# Side-chain replacements in a nanobody against a Corynebacterium DUF4406 protein

The target is a DUF4406 domain-containing protein from Corynebacterium, possibly one domain of a longer chain.

Target sequence: MTQIAMYLAGPMTGIPEYNYPTFHAAANKFRAAGYTVLSPAEDEYESQLTAPLPENAEHKYDHYLRLGIEKLLKADAVHMLQGWQSSAGATLEHDIAQKLRLAITYEEPPAS

Starting nanobody (VHH): EVQLVESGGGLVQAGGSLRLSCVASGITSGNFIMAWYRQPPGNERDWVATIDRVYTRYADSVKGRFTVSRDNAKNTLYLQMNSLEPEDTATYYCWDVFNDIWGQGTLVTVSS

Backbone model:
């Protein structure tokens, strides 16, 4: 069975509920369209990182960024959620996806 | 507003072939992910196939028999259905995944 994995990238920090509702809605939609979805807002992925979660906020951020990059590397495609351009993590993930020539789709904003 | 109109449904003998069309009209943006769903009589809608800019994906039940394709110049999505079986009997819908727009459906009946 061939599966196409889609990673979701977008802003989380500074948004209510870490923007999880937006990530969950997108995951549901792409799963209904036949994708396997890798989302930073979900725990269903088994990470190969072995270090424990750091206690301070700065290194917690680094830890979660590493988890996101790990998921991205297992993906065949990436979907950029609205607002990704203002997120350092999502912008980095976008750069990686471009360098790896992954299929990239974008949440379309209103006309501009 | 985007509107999707399916056509090409009808009655066909088991083992036969049929090609469905889905024409998009109106303003279409971010229309890089399109899917086919089907709803057998008295049952829920099932995913059939998805096409994006890079990949096509199929439900296991139709893999090898159905082919999804797109003609961007005509804003038309196709579903070529070969080796049809009675269990393929359903109303077939096209779905614009990004815009979350559904067509009204076209009925396919496969007689034994």
């Amino acid at each position: 069975m061939t599966q196409i994995a889609m990673y979701l990238a977008g802003p989380m920090t500074g948004i209510p509920e870490y923007n999880y509702p937006t990530f969950h809605a997108a995951a549901n939609k792409f799963r209904a369209a036949g994708y396997t979805v890798l989302s930073p807002a979900e725990d269903e992925y088994e990470s190969q990182l072995t270090a424990p979660l750091p206690e301070n906020a700065e290194h917690k951020y680094d830890h979660y960024l590493r988890l996101g990059i790990e998921k991205l590397l297992k993906a065949d495609a990436v979907h950029m959620l609205q607002g990704w351009q203002s997120s350092a993590g999502a912008t980095l993930e976008h750069d990686i996806a471009q360098k790896l020539r992954l299929a990239i789709t974008y949440e379309e904003p209103p006309a501009s | 507003e985007v509107q999707l109109v399916e056509s090409g449904g009808g009655l066909v003998q088991a083992g036969g072939s049929l090609r469905l069309s889905c024409v998009a009209s109106g303003i279409t943006s971010g229309n890089f992910i399109m899917a086919w769903y089907r709803q057998p009589p008295g049952n829920e809608r099932d995913w059939v196939a998805t096409i994006d800019r890079v990949y096509t994906r199929y439900a296991d039940s139709v893999k090898g028999r159905f082919t999804v394709s797109r003609d961007n110049a005509k804003n038309t999505l196709y579903l070529q259905m070969n080796s049809l079986e009675p269990e393929d009997t359903a109303t077939y819908y096209c779905w614009d995944v990004f815009n979350d727009i559904w067509g009204q459906g076209t009925l396919v009946t496969v007689s034994s």

Numbering is sequential along each chain, not by an antibody scheme. The target site comprises a helix (K29 to A33), the following loop (G34, Y35), neighboring loop residues such as I4 and D76, and a strand (A103 to Y106). Initially, the binder's CDR3 and framework meet the helix, while CDR2 reaches I4, Y35 and A103.

All structures, and all verdicts on whether binding improves, weakens or holds, come from computation rather than measurement. Each trial modifies the reference, meaning the best design so far, and is compared with it.

## CDR2 and the end of the target helix

Trial 1 combines G30P in CDR1 with R57W in CDR2. Binder G30 grazes target E108, and R57 lies against target I4. The variant is predicted to bind better and becomes the reference. P30 has no persistent contact, whereas W57 covers target I4, G34 and Y35 and hydrogen-bonds to the G34 backbone. Binder T50 stops packing against target A33. The broad indole plausibly suits this loop surface, though proline could also help by stiffening CDR1.

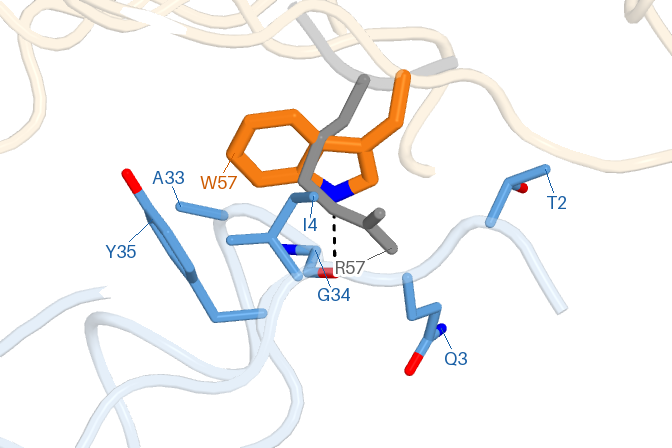
R57W near target I4, G34 and Y35, with the old side chain gray, the new one orange and target residues blue. These views use one predicted model apiece and draw its polar contacts as dashes; the text goes by what most predictions agree on, which may be fewer bonds.

Trial 2 makes T50I in CDR2, where threonine hydrogen-bonds to the backbone of target A33. Predicted affinity falls sharply, and the replacement is dropped. The binder cannot be placed reliably. Isoleucine is larger and lacks a hydroxyl, so it probably leaves a backbone group unpartnered.

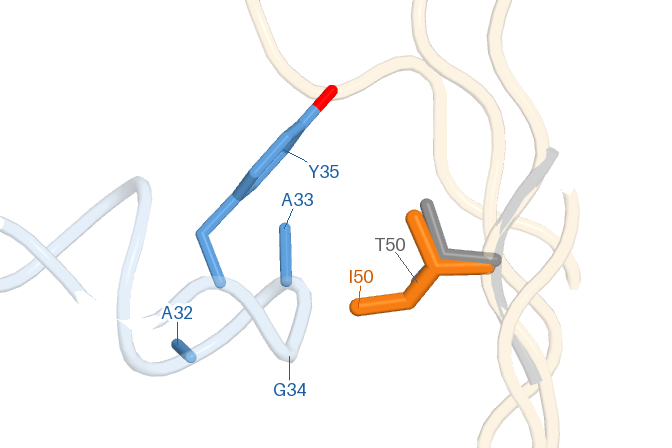
T50I laid onto the reference pose, near target A33 and G34.

## CDR3 and the helix face

Trial 3 pairs Y55L in CDR2 with V97L in CDR3. Y55 rests against target I4 and D76, and V97 against target K29, F30 and A33. The pair scores far below the reference and is discarded. No dependable pose emerges, and the loss cannot be divided between removing a ring and lengthening a side chain.

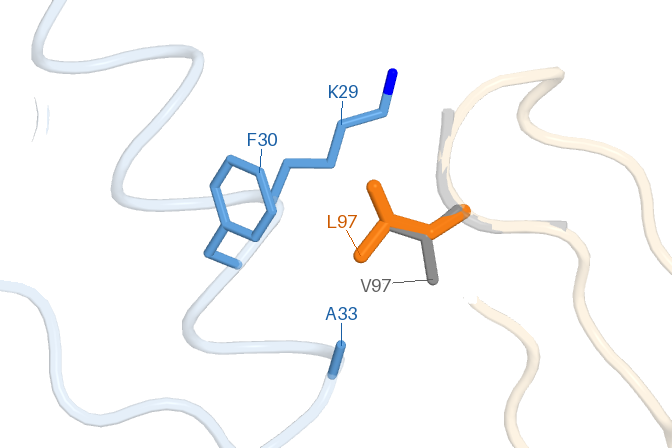
V97L beside target K29, F30 and A33.

Trial 4 makes V97F alone, at that same three-residue helix contact. The modelled interaction gets weaker, so valine stays. F97 keeps all three partners and adds a hydrogen bond from its backbone to target K29, which binder D100 now also touches. These contacts do not explain the decline; the ring may be too bulky.

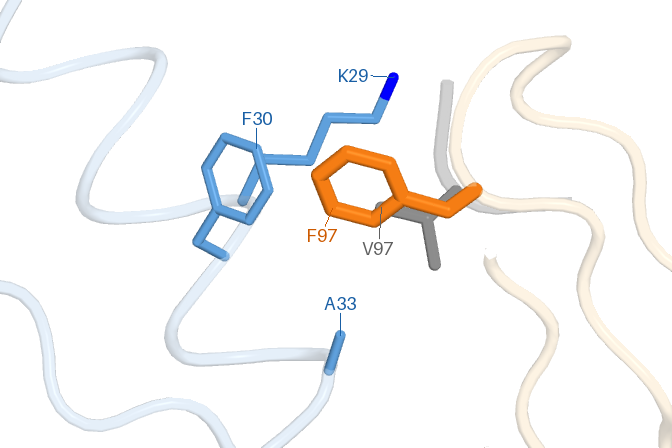
V97F beside target K29, F30 and A33.

Trial 5 introduces F98L in CDR3, where phenylalanine currently contacts target H79. Predicted affinity rises, and L98 enters the reference. Leucine lies against target F30 and T105. Binder I33 also gains T105, while binder N31 loses a hydrogen bond to the target Y106 backbone. The smaller, flexible side chain seems to fit better between helix and strand.

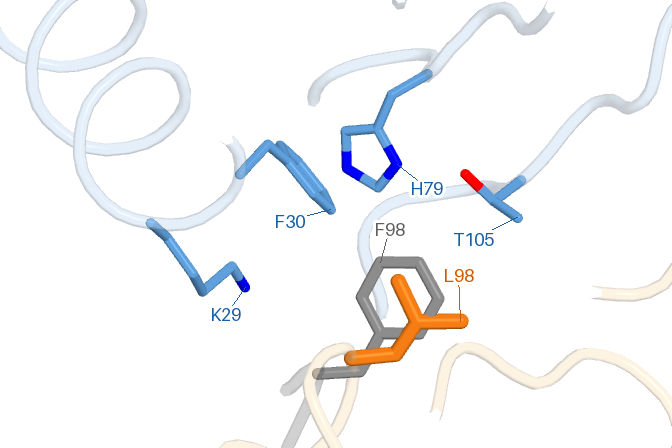
F98L among target F30, H79 and T105.

Trial 6 combines D52Y in CDR2 with V97T. D52 hydrogen-bonds to target Y35, and V97 sits on the helix. The calculation strongly disfavors the pair, and neither is kept. The binding position becomes uncertain. Swapping a small acceptor for a large ring could be responsible, as could adding a hydroxyl to a largely nonpolar contact.

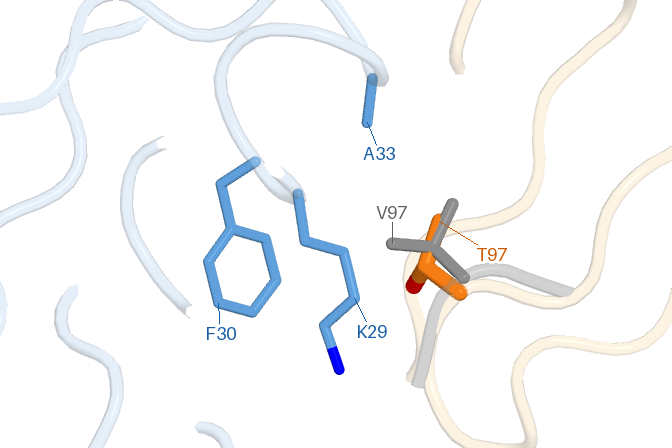
V97T laid onto the reference pose, near target K29, F30 and A33.

Trial 7 makes W95E in CDR3, where tryptophan spans target K29, A32 and A33. The variant is predicted to bind worse and is set aside. The binder adopts a different pose, in which E95 has no stable partner. A possible charge pairing with K29 apparently cannot substitute for broad nonpolar coverage.

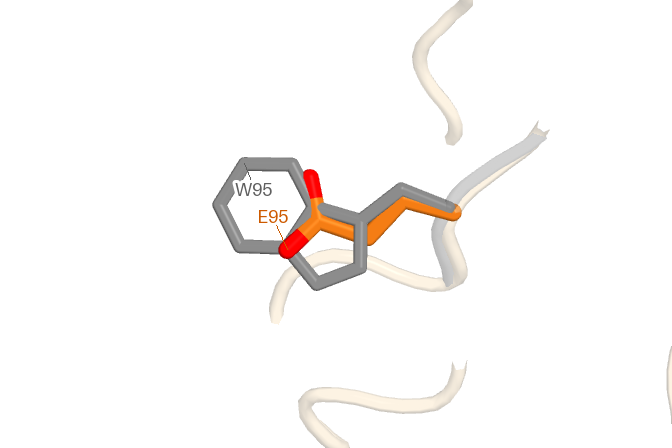
W95E with the old binder laid onto the new pose, and no target residue close enough to draw.

Trial 8 replaces the same helix-covering tryptophan through W95F. The modelled interaction gets much weaker, so W95 remains. F95 makes no lasting target contact, and framework Y37 no longer packs against target A32. Together with W95E, this suggests that the reach of the indole matters.

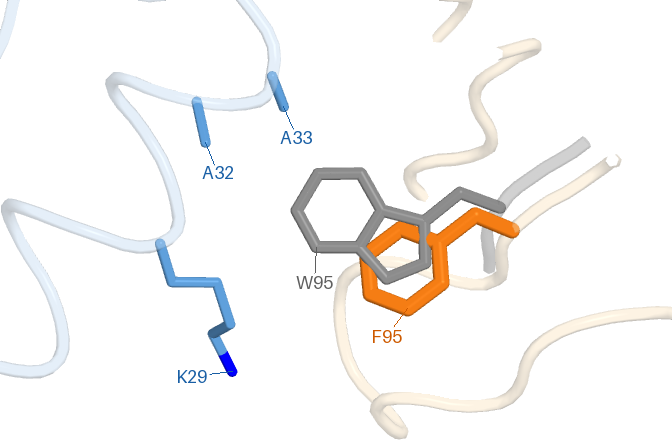
W95F near target K29, A32 and A33.

## CDR1, CDR2 and the target's strands and loops

Trial 9 pairs I33L in CDR1 with D52S. Binder I33 touches target F30, Y35 and T105, while D52 bonds to Y35. Predicted affinity falls steeply, and both are rejected. The model settles on no clear arrangement. Leucine's different branching or serine's shorter reach might disturb the fit around Y35.

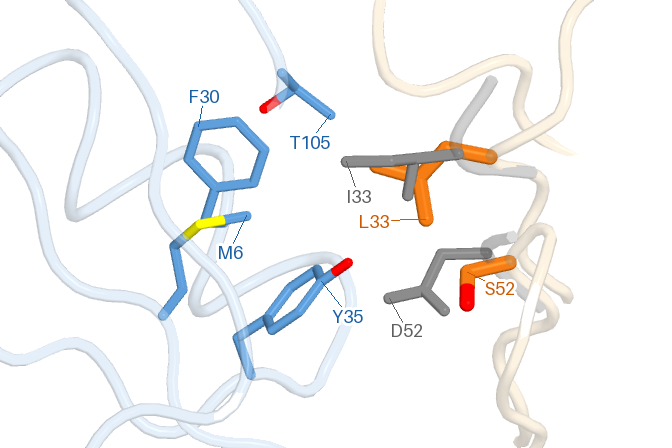
I33L and D52S near target F30, Y35 and T105.

Trial 10 makes Y55T, replacing the ring that touches target I4 and D76. It scores well below the reference and is not retained. T55 reaches only I4, and binder I33 loses target T105. Threonine is probably too short to bridge the two loop residues.

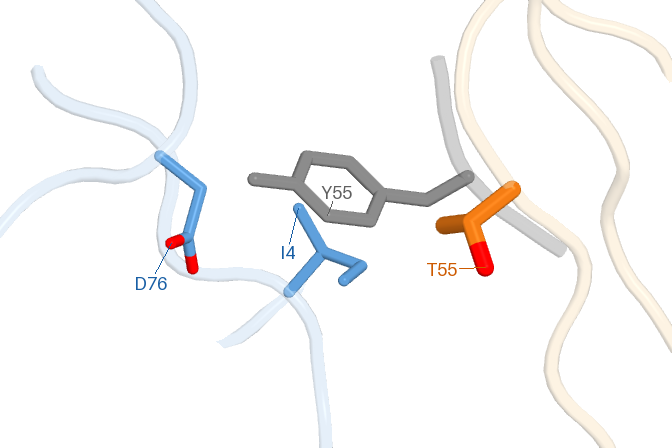
Y55T near target I4 and D76.

Trial 11 combines N31Y in CDR1 with V54I in CDR2. N31 only brushes target I104 and T105, and V54 has marginal contact with target A103. The calculation favors the pair, which joins the reference. Y31 rests against target Y106 and P109, and I54 packs against A103. Both larger side chains appear to fill loose contacts, although their contributions are not separated.

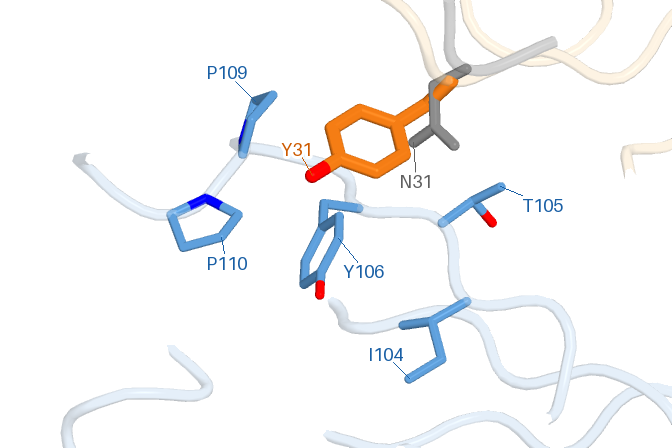
N31Y near target T105, Y106 and P109.

Trial 12 makes Y31D and T50Y. Y31 contacts target Y106 and P109, and T50 bonds to the target A33 backbone. The variant is predicted to bind far worse, leaving the reference unchanged. Its placement is unreliable. Aspartate offers little to aromatic and proline surfaces, and tyrosine may crowd the helix end.

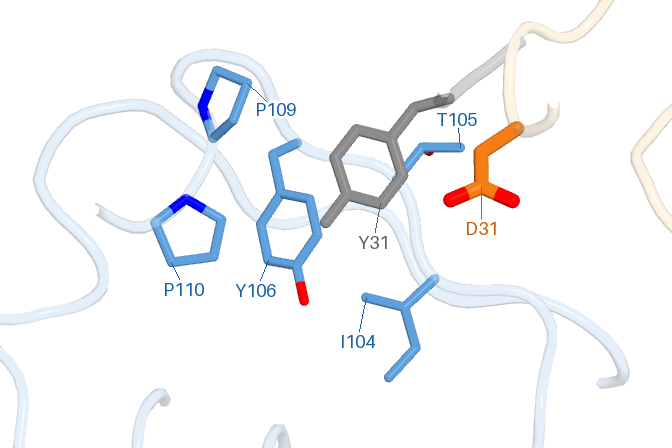
Y31D laid onto the reference pose, near target Y106 and P109.

Trial 13 pairs Y31M with W57Y. Y31 meets target Y106 and P109; W57 covers target I4, G34 and Y35 and bonds to the G34 backbone. Predicted affinity falls greatly, and the pair is dropped. M31 finds no consistent partner. Y57 retains I4 and Y35 and hydrogen-bonds to Y35, but loses G34. Either lost contact could matter.

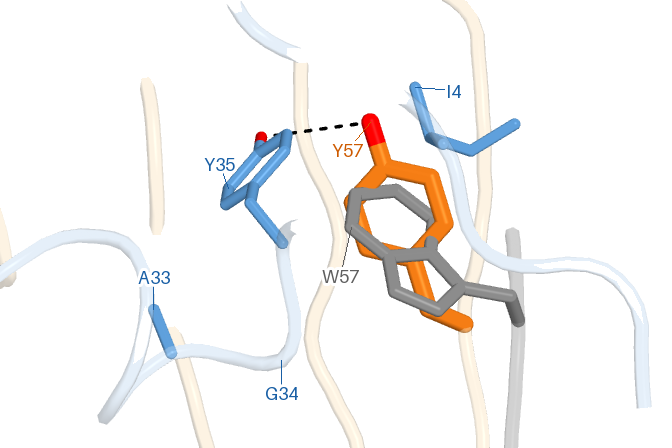
W57Y near target I4, G34 and Y35.

## CDR2 and its neighbors around target I4 and Y35

Trial 14 combines I54L, at the contact with target A103, and W57F, at the contact with target I4, G34 and Y35. The variant scores about level with the reference, which is retained. Both new residues preserve the packing partners. The G34 hydrogen bond disappears, while binder T50 gains contact with Y35. Ring coverage may therefore matter more than that bond.

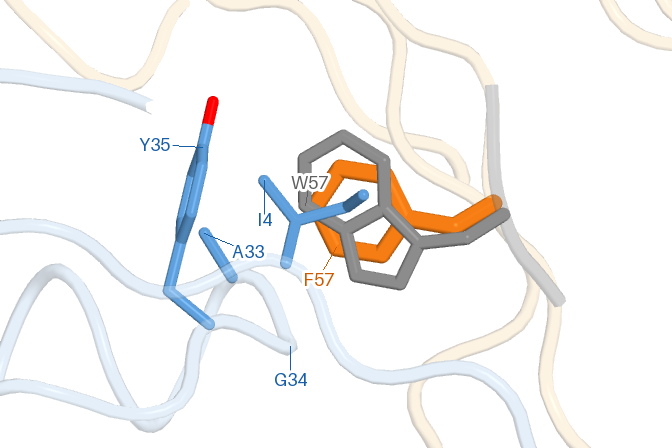
W57F near target I4, G34 and Y35.

Trial 15 makes Y55V at the contact with target I4 and D76. The modelled interaction becomes far weaker, so tyrosine stays. Like threonine, valine keeps I4 but misses D76, suggesting that a short side chain is inadequate whether polar or nonpolar.

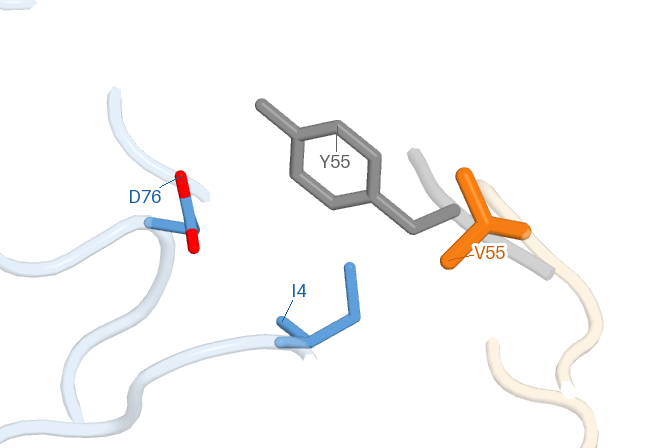
Y55V near target I4 and D76.

Trial 16 pairs D52S with Y55L, altering the hydrogen bond to target Y35 and the ring against target I4 and D76. The combination is heavily disfavored by the calculation and is discarded. No trustworthy pose results. Shortening both side chains may loosen CDR2, but neither replacement has been tested alone.

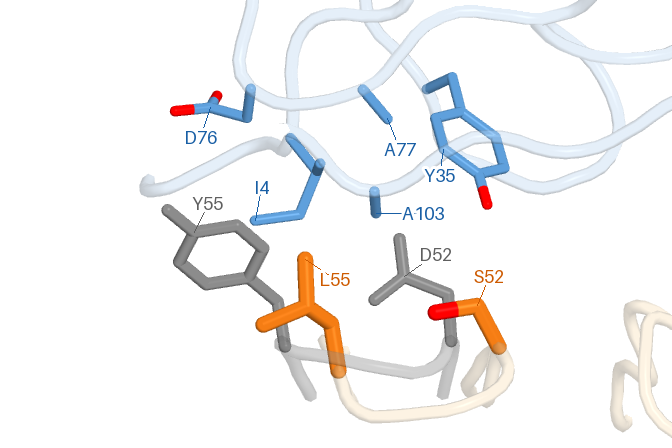
Y55L and D52S near target I4, Y35 and D76.

Trial 17 makes T50Y and Y55F. T50 bonds to the target A33 backbone, and Y55 contacts target I4 and D76. The variant is predicted to bind much worse and is not adopted. Its position is poorly defined. Added bulk at position 50 could suffice to explain this, so the value of the Y55 hydroxyl remains unresolved.

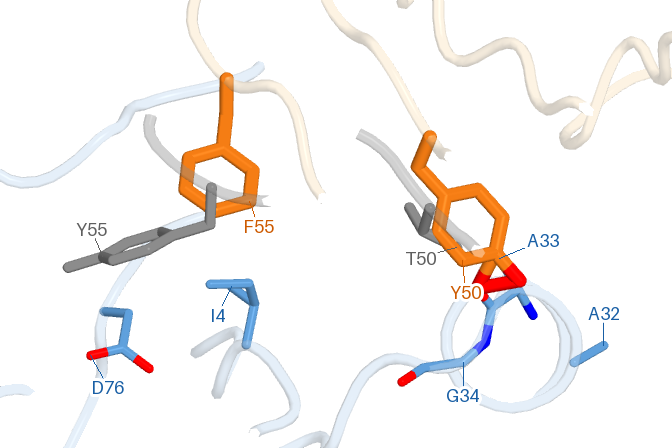
T50Y and Y55F near target I4, A33 and D76.

Trial 18 combines I33K with T50S. Binder I33 contacts target F30, Y35 and T105, and T50 bonds to the target A33 backbone. The pair scores far below the reference and is rejected. Again no pose is well supported. Lysine would bring charge into a mostly nonpolar patch, which leaves open whether hydroxyl-bearing serine is tolerated.

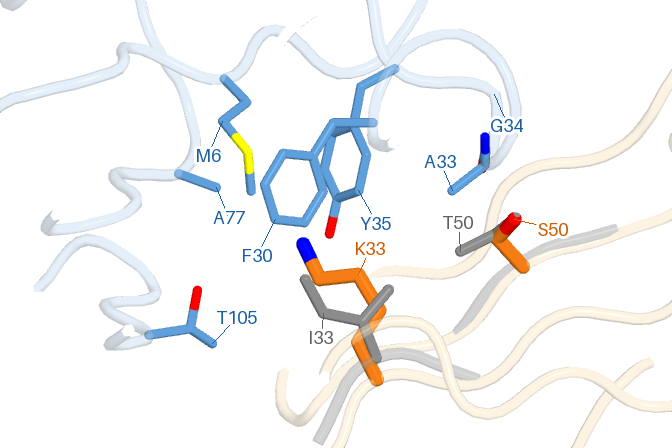
I33K and T50S laid onto the reference pose, near target F30, A33, Y35 and T105.

## The resulting interface

The best design is that of trial 11, carrying G30P, N31Y, V54I, R57W and F98L. It is predicted to bind far better than the starting nanobody, with a confidently modelled interface.

Final sequence: EVQLVESGGGLVQAGGSLRLSCVASGITSPYFIMAWYRQPPGNERDWVATIDRIYTWYADSVKGRFTVSRDNAKNTLYLQMNSLEPEDTATYYCWDVLNDIWGQGTLVTVSS

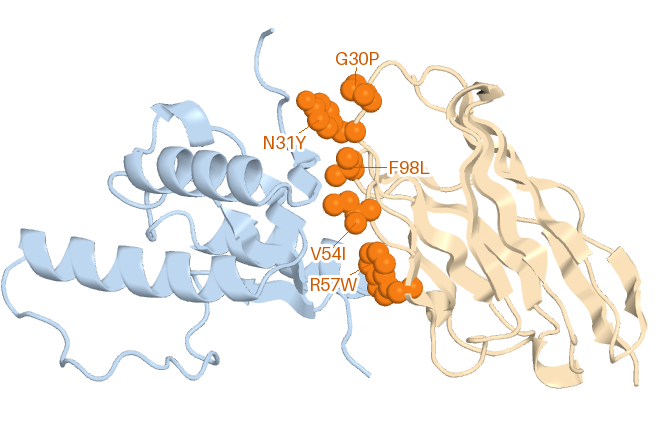
The final complex, with the target pale blue, the binder pale orange and side chains differing from the start as orange spheres.

The predictions favor closely fitted nonpolar and aromatic side chains. Binder W95 and compact V97 cover the target helix, while L98 and I33 meet target F30 and T105. An aromatic ring at position 57, tryptophan or possibly phenylalanine, covers target I4, G34 and Y35, and Y55 bridges I4 and D76. Y31 and I54, favored as a pair, contact the target strand from A103 to Y106.

Hydrogen bonds accompany this packing. Binder Y37, W47 and T50 bond to the target backbone at A32 or A33, R53 to the L102 backbone, and D52 to Y35. Binder Y37, W47 and R53 were never varied.

Single replacements argue against shrinking W95 or Y55, placing a ring at 97, or exchanging T50 for isoleucine. Replacing Y31, I33 or D52 is also disfavored by the calculation, although that evidence comes only from paired changes.